A tyrosine on a strand of the target, a putative acyltransferase from Pseudomonadota, lay in the middle of the site addressed by the starting antibody Fv, within reach of all three heavy-chain loops.

The target sequence was: MVWSPAKPAPETYLQKAQDRIIFVAEDDSGQIIGYGDLELNGHIDHLYTHPDWVGTGVGTAVYQALEAAARKKGMVLLFVEASESARYLFERQGFHIDNRNDFSINNVPIHNYRMSKQLA

The starting design was: VH: EVQLVQSGAEVKKPGESLKISCKGSGYFSSFLVAGWVRQMPGKGLEWMGDILIPLNHAYYSEKFKVQVTISADKSISTAYLQWSSLKASDTAMYYCARWLHGDDHYYAYWGQGTLVTVSS VL: DIVMTQTPLSLSVTPGQPASISCRSSQSVVAKNGITLLHWYLQKPGQSPQLLIYEASNRYEGVPDRFSGSGSGTDFTLKISRVEAEDVGVYYCMQAVKIPFTFGQGTKVEIK

The predicted pose of the binder on its target:
């Protein structure tokens, strides 16, 4: 089924968790199409977009809700560990690369980027 | 160190129930999305579904939607695949696999597989 | 469902020679933001699948540079510039642009 451009914009809502702030986006049927979480120290642990909704603005909307919540809580810095593919999303949101982390998982070399954004 | 450890091989009879597990560990990134992939003997790979672990929210291939239940327990970083009534045609290798980050949309790491044998 | 068709289904290669595997999708596997959600996996004998190429052309960490991916839209190719004994196994393309995710039939690569 092809997604229609006239489909209503997805909704975002706050879901409370003990140690973090969570936002969920749903389509009109209640299917989860986006998820993001923010730890109280400013760490974004996850930012998820449903495959059928990649490139539709869902990821941006969830991120912007996390940023708004961070500002309301008085956080001064957001940070994330981004893969190569995820780094472009965060660069578009005003994050910069602080350093490249190189390490091994199961004897395979791997890397990510520590990225951050100053809020104040 | 990241690990995906699946429960051990199972030998079952038609009509019996079964729940197999996939436990993710490591401090590199939280276990966010797990997928279940079936491989029938001598055949290719088939996607069964994904689960968004923090919300226990599953997305299914229509082929498998009524045959299995995909679930998660985020408190122990574990995803599950469950049958209420096995059939001989469920004999297969079942892999769990995970994304590295929420925007990756590819399975970077795979469990060792769980062989399920259903015979009378 | 997006059907993924691989050719050939089997390939016997003299060590040191190149190999090429084609993957064709029944629909575009390019997301609305232009990212191609087409990935290649290798399943070596008796092992779990492992990621080789993500997003059509990016080698995953630790994958030798003799592996390369190319293509666009609906037509994709995995190339091995010089096949080695450790490259034996079944190669799968997979699309992740639309649920249900779908794999090609697999291409078995053997050393001649």

Every structure and every effect on binding described here was predicted by computation, and none was measured. Binder residues carry the prefix VH or VL and are numbered sequentially along each chain, while unprefixed residues, such as that central tyrosine, Y48, belong to the target. Each variant was compared with the working design, the best one so far, from which it was made.

The first mutation, VL Y60F, removed the hydroxyl from a CDR-L2 tyrosine that only grazed I110. The variant was scored as inconsequential for predicted binding and was set aside. Phenylalanine made the same marginal contact, suggesting that the hydroxyl had contributed little.

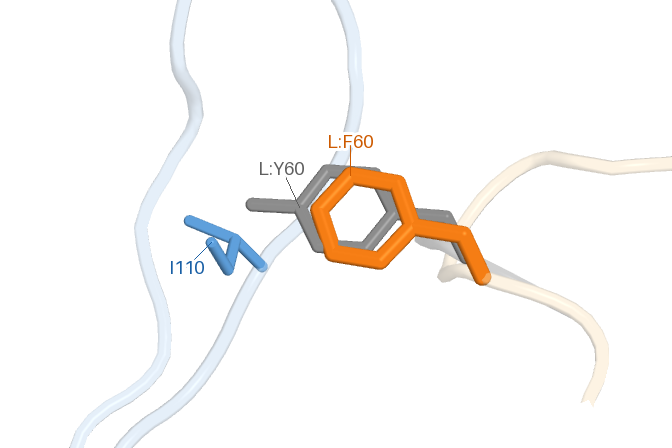
VL Y60F beside I110, with the old side chain in gray, the new one in orange and the target in blue. Each close-up shows one of several predicted models, with close polar atoms joined by dashes; only those that persist from model to model count as bonds in the text.

In CDR-H3, VH D103T replaced an aspartate that lay loosely against L47, Y48, T49, S85 and L89. With this mutation, the binder ranked above the working design in predicted binding and took its place. The threonine settled against L47, and the neighbouring VH G102 gained a hydrogen bond from its backbone to that of T49. A small neutral side chain probably suited this partly hydrophobic spot better than a carboxylate, which is costly to strip of water.

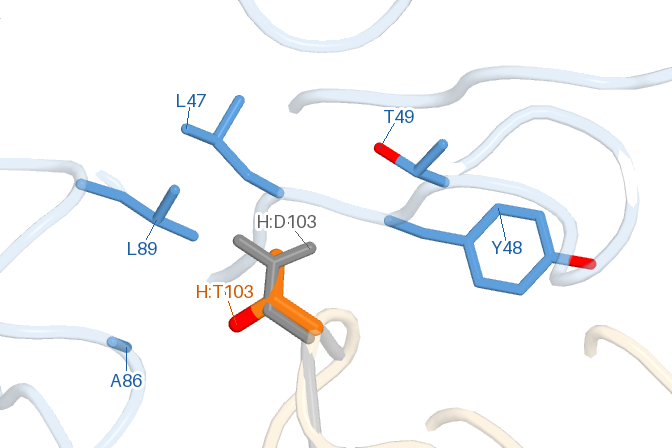
VH D103T among target residues L47, Y48, T49, A86 and L89.

VH Y27N altered a CDR-H1 tyrosine that rested on F103 and hydrogen-bonded to N112. If tested, the variant would be expected to come out level with the working design, and it was not kept. The asparagine had no steady target contact, but VH F28 picked up I105 and I110, and VH E1 bonded to the backbone of N106. These gains may have offset the loss of the ring.

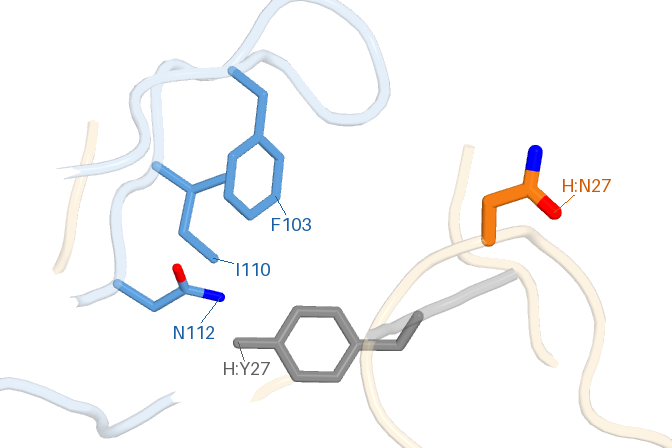
VH Y27N near target residues F103, I110 and N112.

VH H105Y enlarged a CDR-H3 histidine that touched P51 and hydrogen-bonded to the backbone of T49. In terms of predicted binding, this was an improvement, and it was carried forward. The tyrosine preserved the hydrogen bond and lay across T49, P51 and V54, although VH T103 lost its contact with L47. The larger ring plausibly covered the nonpolar surface of the proline and valine more fully.

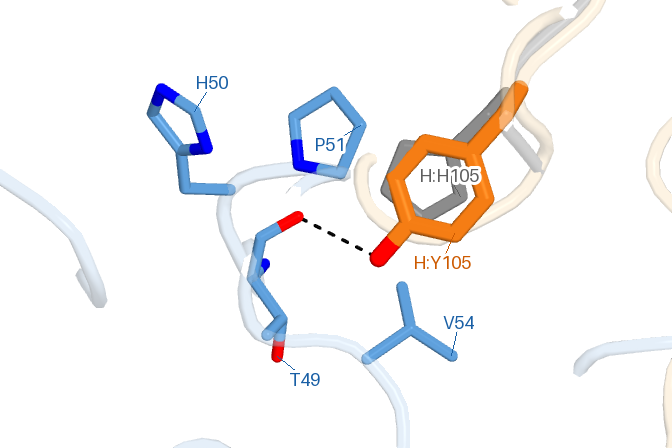
VH H105Y with target residues T49, H50, P51 and V54.

VH G102H added a side chain to the CDR-H3 glycine whose backbone bonded to that of T49. Following this mutation, the target was predicted to be bound worse than by the working design, so the glycine stayed. The histidine met H46 and L47 and bonded to the backbone of L47 instead of T49. Despite some gains elsewhere, VH Y59 lost its hydrogen bond to Y48 and VL I99 its contact with P51, as though making room for the ring had shifted the surrounding interface.

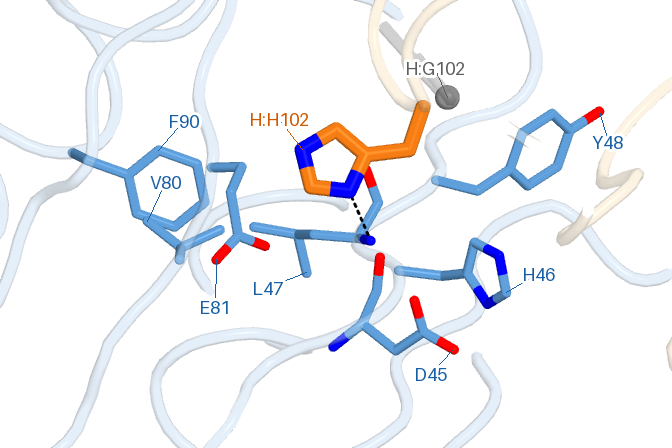
VH G102H and nearby target residues, including D45, H46, L47, Y48 and E81.

In CDR-H2, VH H57Y replaced a histidine that lay against Q31 and I32 and bonded to the I32 backbone. The computed verdict was that the change made no real difference, and the histidine was retained. Tyrosine reproduced those interactions and also reached Y13, while VL K98 came against D52. The additional contacts brought no evident benefit.

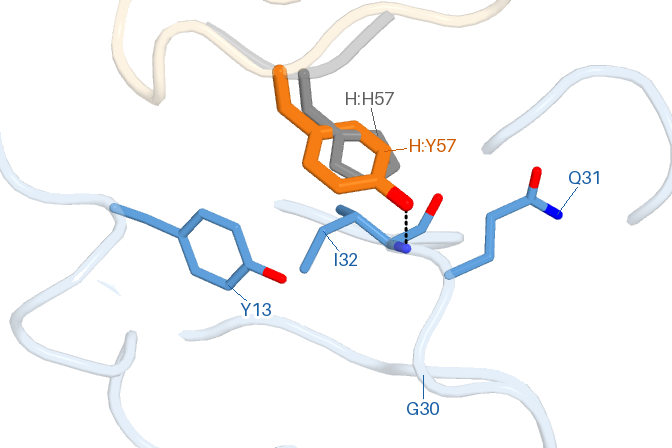
VH H57Y beside target residues Y13, G30, Q31 and I32.

The next variant combined VH Y27T, VH L32F and VL I99Y. At this stage VH Y27 only brushed I105, and VH L32, also in CDR-H1, touched Y35 and H46. VL I99 in CDR-L3 rested on H50 and P51, with its backbone bonded to D52. With the three mutations, the binder ranked above the working design in predicted binding, and all were adopted. VH T27 had no steady contact, VH F32 added Y48 to the leucine's partners, and VL Y99 kept the interactions of the isoleucine, while VH L52 parted from Y35. Either new ring could have fitted the target's own rings more closely, but this variant could not assign the gain to any one mutation.

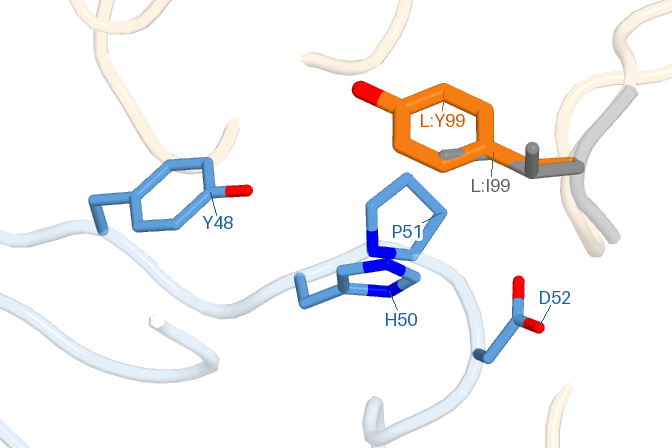
VL I99Y with target residues Y48, H50, P51 and D52.

VH L55W put a much larger side chain in place of a CDR-H2 leucine nestled against Y13, I32 and Y35. In a binding test, this variant would be expected to fall behind the working design, and it was dropped. The tryptophan kept I32 and Y35 and extended to A9, P10 and V24, but lost Y13. Its wider reach did not explain the decline, although the indole may have fitted awkwardly in a space suited to leucine.

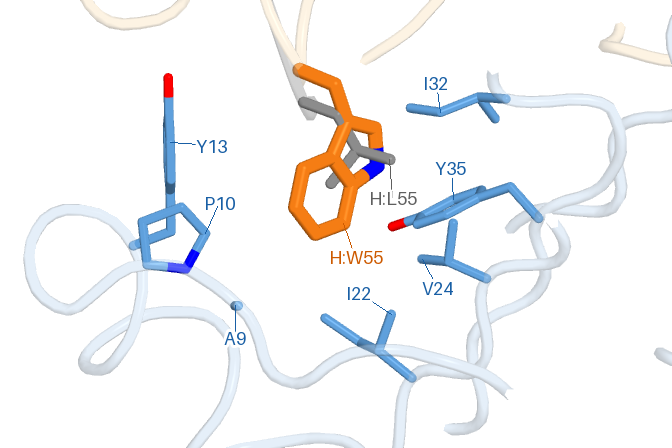
VH L55W among target residues A9, P10, Y13, V24, I32 and Y35.

VH F32L reversed one of the three combined mutations, removing the ring that touched Y35, H46 and Y48. For predicted binding this was neither a gain nor a loss, and the phenylalanine remained in the working design. Leucine gave up Y48, while VH S30 settled against H46 and VH L52 returned to Y35. The earlier gain therefore seemed not to depend on VH F32, leaving VH Y27T and VL I99Y as candidates that were not separated.

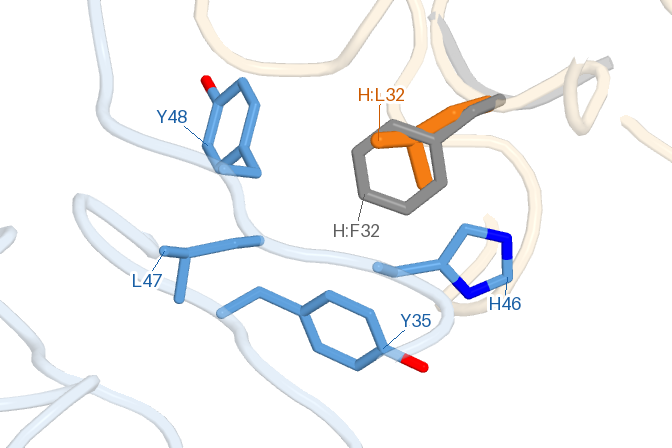
VH F32L beside target residues Y35, H46, L47 and Y48.

VH G102V placed a branched side chain on the CDR-H3 glycine, which by now made only glancing contact with L47, Y48 and T49. After this change, the target was predicted to be held less well, and the variant was discarded. Valine pressed against H46, L47 and Y48, and VH Y59 no longer lay against Y48. Both substitutions at this position had thus disturbed the same pair of tyrosines, suggesting that glycine was useful for the room it left.

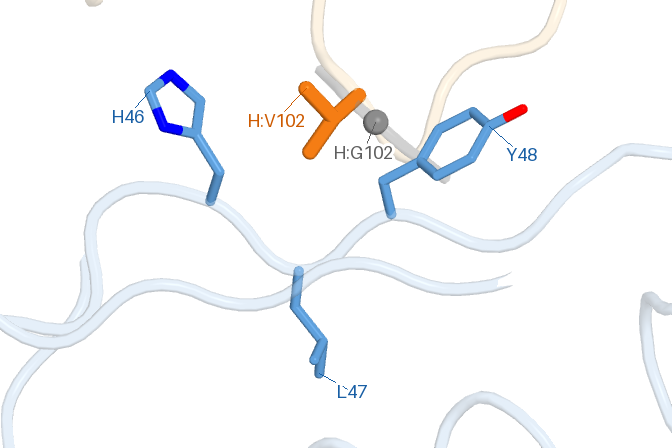
VH G102V with target residues H46, L47 and Y48.

VH D104H, VH Y105H and VL A31I were introduced together. In CDR-H3, the aspartate had hydrogen-bonded to S83 and S85, and the tyrosine had covered T49, P51 and V54 while bonding to the T49 backbone. The alanine, in CDR-L1, had touched V54. The variant was scored as strongly detrimental to predicted binding and was rejected. VH H104 lay against S85 and bonded to its backbone but lost S83, and VH H105 kept only the T49 bond and the P51 contact. VL I31 scarcely reached V54, and VL K32 left G55. Undoing the favorable VH H105Y mutation probably explained part of the loss, but the shares of the other two mutations remained unknown.

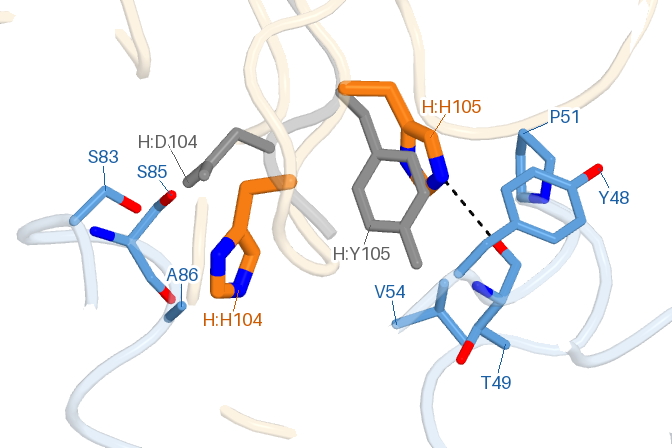
VH Y105H and VH D104H near target residues T49, P51, V54, S83 and S85.

VH Y59R exchanged a CDR-H2 tyrosine that contacted Q31, Y48 and H50 and hydrogen-bonded to Y48 and the backbone of I32. With arginine there, the binder ranked far below the working design in predicted binding, and the tyrosine was kept. Only a hydrogen bond to Y48 survived at this position, and VH W99 lost contact with P51. A flexible, charged side chain apparently could not replace a ring that supplied both a flat surface and a well-placed hydroxyl.

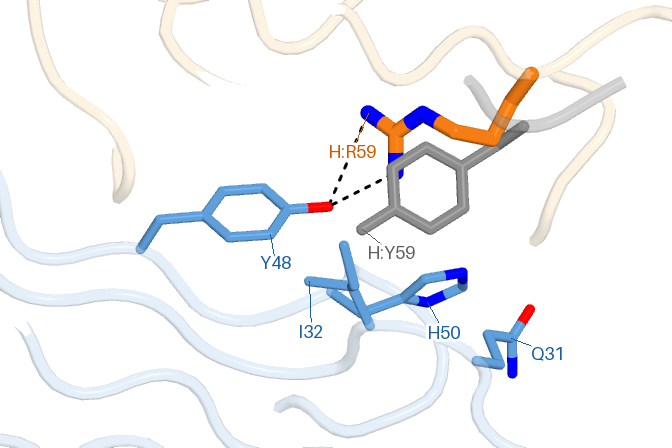
VH Y59R among target residues Q31, I32, Y48 and H50.

In CDR-L3, VL V97Q changed a valine at the fringe of P51 and D52. If assayed, this variant would be expected to match the working design, which was left unchanged. Glutamine stayed just as peripheral, although the adjacent VL K98 gained contact with D52. The position probably lay too far from the target for this exchange to matter.

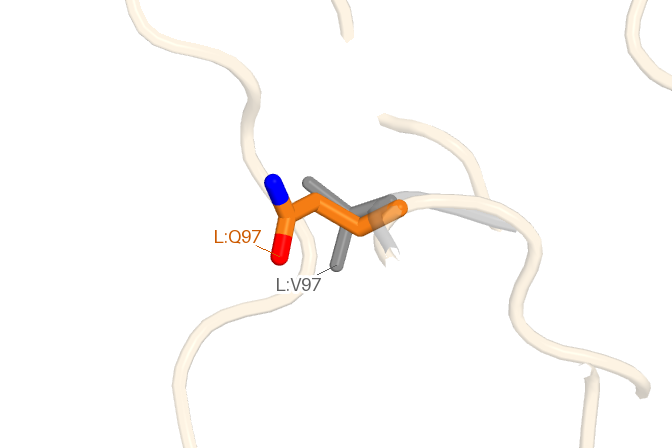
VL V97Q, with no target residue close enough to be drawn.

VL F101L substituted leucine for a CDR-L3 phenylalanine that rested on P51. In terms of modelled binding, this was a step backward, and it was not adopted. Leucine made no steady target contact, and new contacts elsewhere did not make up the difference. Aromatic faces sit favorably against proline rings, and the smaller side chain seemed unable to span the gap.

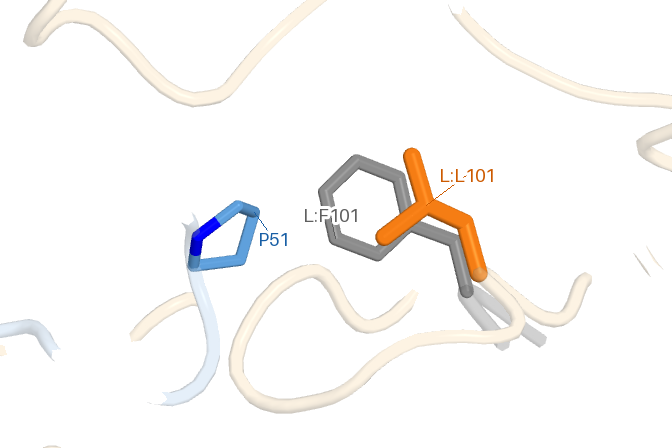
VL F101L beside target residue P51.

VL K32S shortened a CDR-L1 lysine that lay along G55. Following the mutation, the target was predicted to be bound about as well as before, and the lysine stayed. Serine replaced the G55 contact with a hydrogen bond to the backbone of V54. This appeared to be an even trade, with no need for a positive charge at the position.

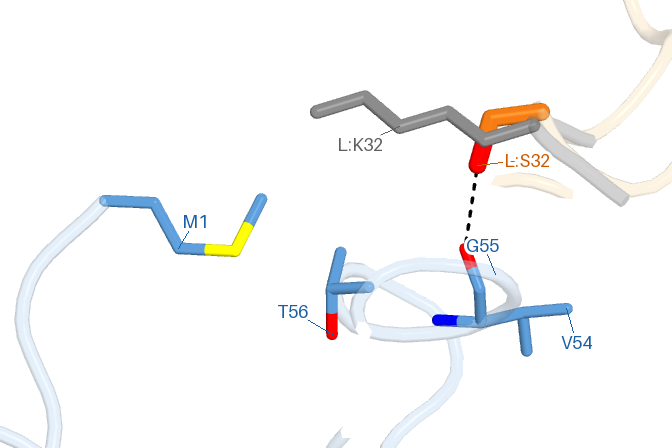
VL K32S near target residues M1, V54, G55 and T56.

VH S30G removed the side chain of a CDR-H1 serine that hydrogen-bonded to H46. The variant was scored as neutral for predicted binding and was not carried forward. Glycine only skimmed H46, while VH E1 and VH V2 formed hydrogen bonds with N106. Either these compensated, or the serine's bond had been worth little more than one to water.

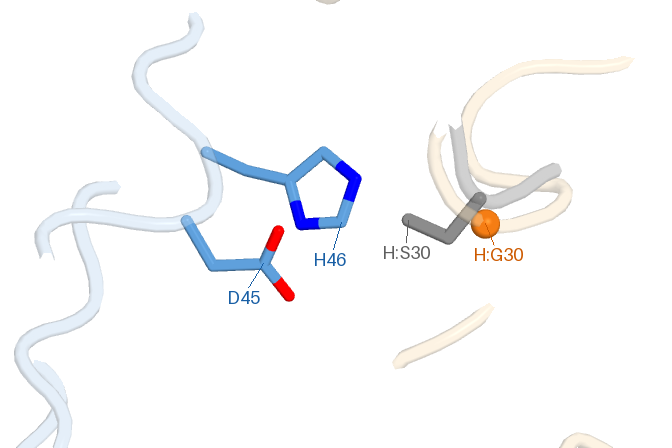
VH S30G with target residues D45 and H46.

VL Y99K put lysine in place of the CDR-L3 tyrosine that lay on H50 and P51 and bonded through its backbone to D52. With this mutation, the binder ranked below the working design in predicted binding, so the tyrosine remained. Lysine kept those interactions and added a hydrogen bond to Y48, and the VH backbone gained bonds to Q15. However, VH V33 lost its contact with Y48, and VH Y59 lost both its contact and its hydrogen bond there. The lysine may have competed for Y48 at the expense of more valuable heavy-chain interactions.

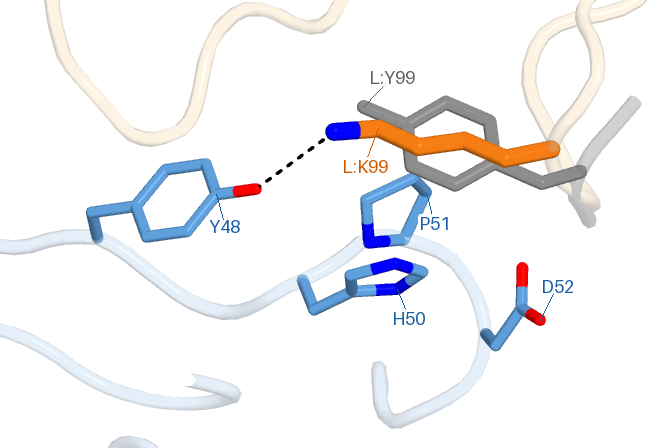
VL Y99K among target residues Y48, H50, P51 and D52.

The best design overall carried VH Y27T, VH L32F, VH D103T, VH H105Y and VL I99Y. It ranked far above the starting design in predicted binding, and its interface was modelled with confidence.

Its sequence was: VH: EVQLVQSGAEVKKPGESLKISCKGSGTFSSFFVAGWVRQMPGKGLEWMGDILIPLNHAYYSEKFKVQVTISADKSISTAYLQWSSLKASDTAMYYCARWLHGTDYYYAYWGQGTLVTVSS VL: DIVMTQTPLSLSVTPGQPASISCRSSQSVVAKNGITLLHWYLQKPGQSPQLLIYEASNRYEGVPDRFSGSGSGTDFTLKISRVEAEDVGVYYCMQAVKYPFTFGQGTKVEIK

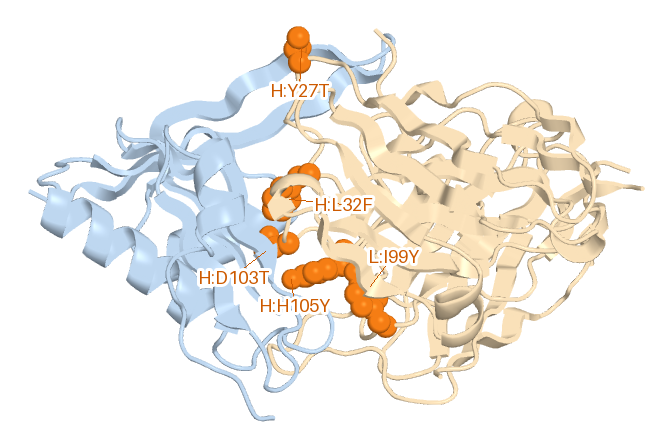
The whole final complex, with the target in pale blue, the binder in pale orange and the side chains that differ from the start as orange spheres.

Taken together, the predictions favored a binder that surrounded Y48 and the following loop, from H50 to V54, with aromatic side chains. They preferred tyrosine at VH 59 against Y48 and H50, tyrosine at VH 105 across T49, P51 and V54, and phenylalanine at VL 101 against P51. At VL 99, tyrosine did better than lysine. Near L47 they favored glycine at VH 102 and neutral threonine over aspartate at VH 103, while leucine suited VH 55 better than tryptophan. Keeping aspartate at VH 104 for S83 and S85 seemed prudent, although it was never changed alone. The individual substitutions tried at VH 27, 30, 32 and 57 and at VL 32, 60 and 97 made little difference. The changes to avoid, on these predictions, were extra bulk at VH 55 or VH 102, long positive side chains in place of the tyrosines near Y48, and smaller replacements for the rings around P51, even when such changes created new contacts.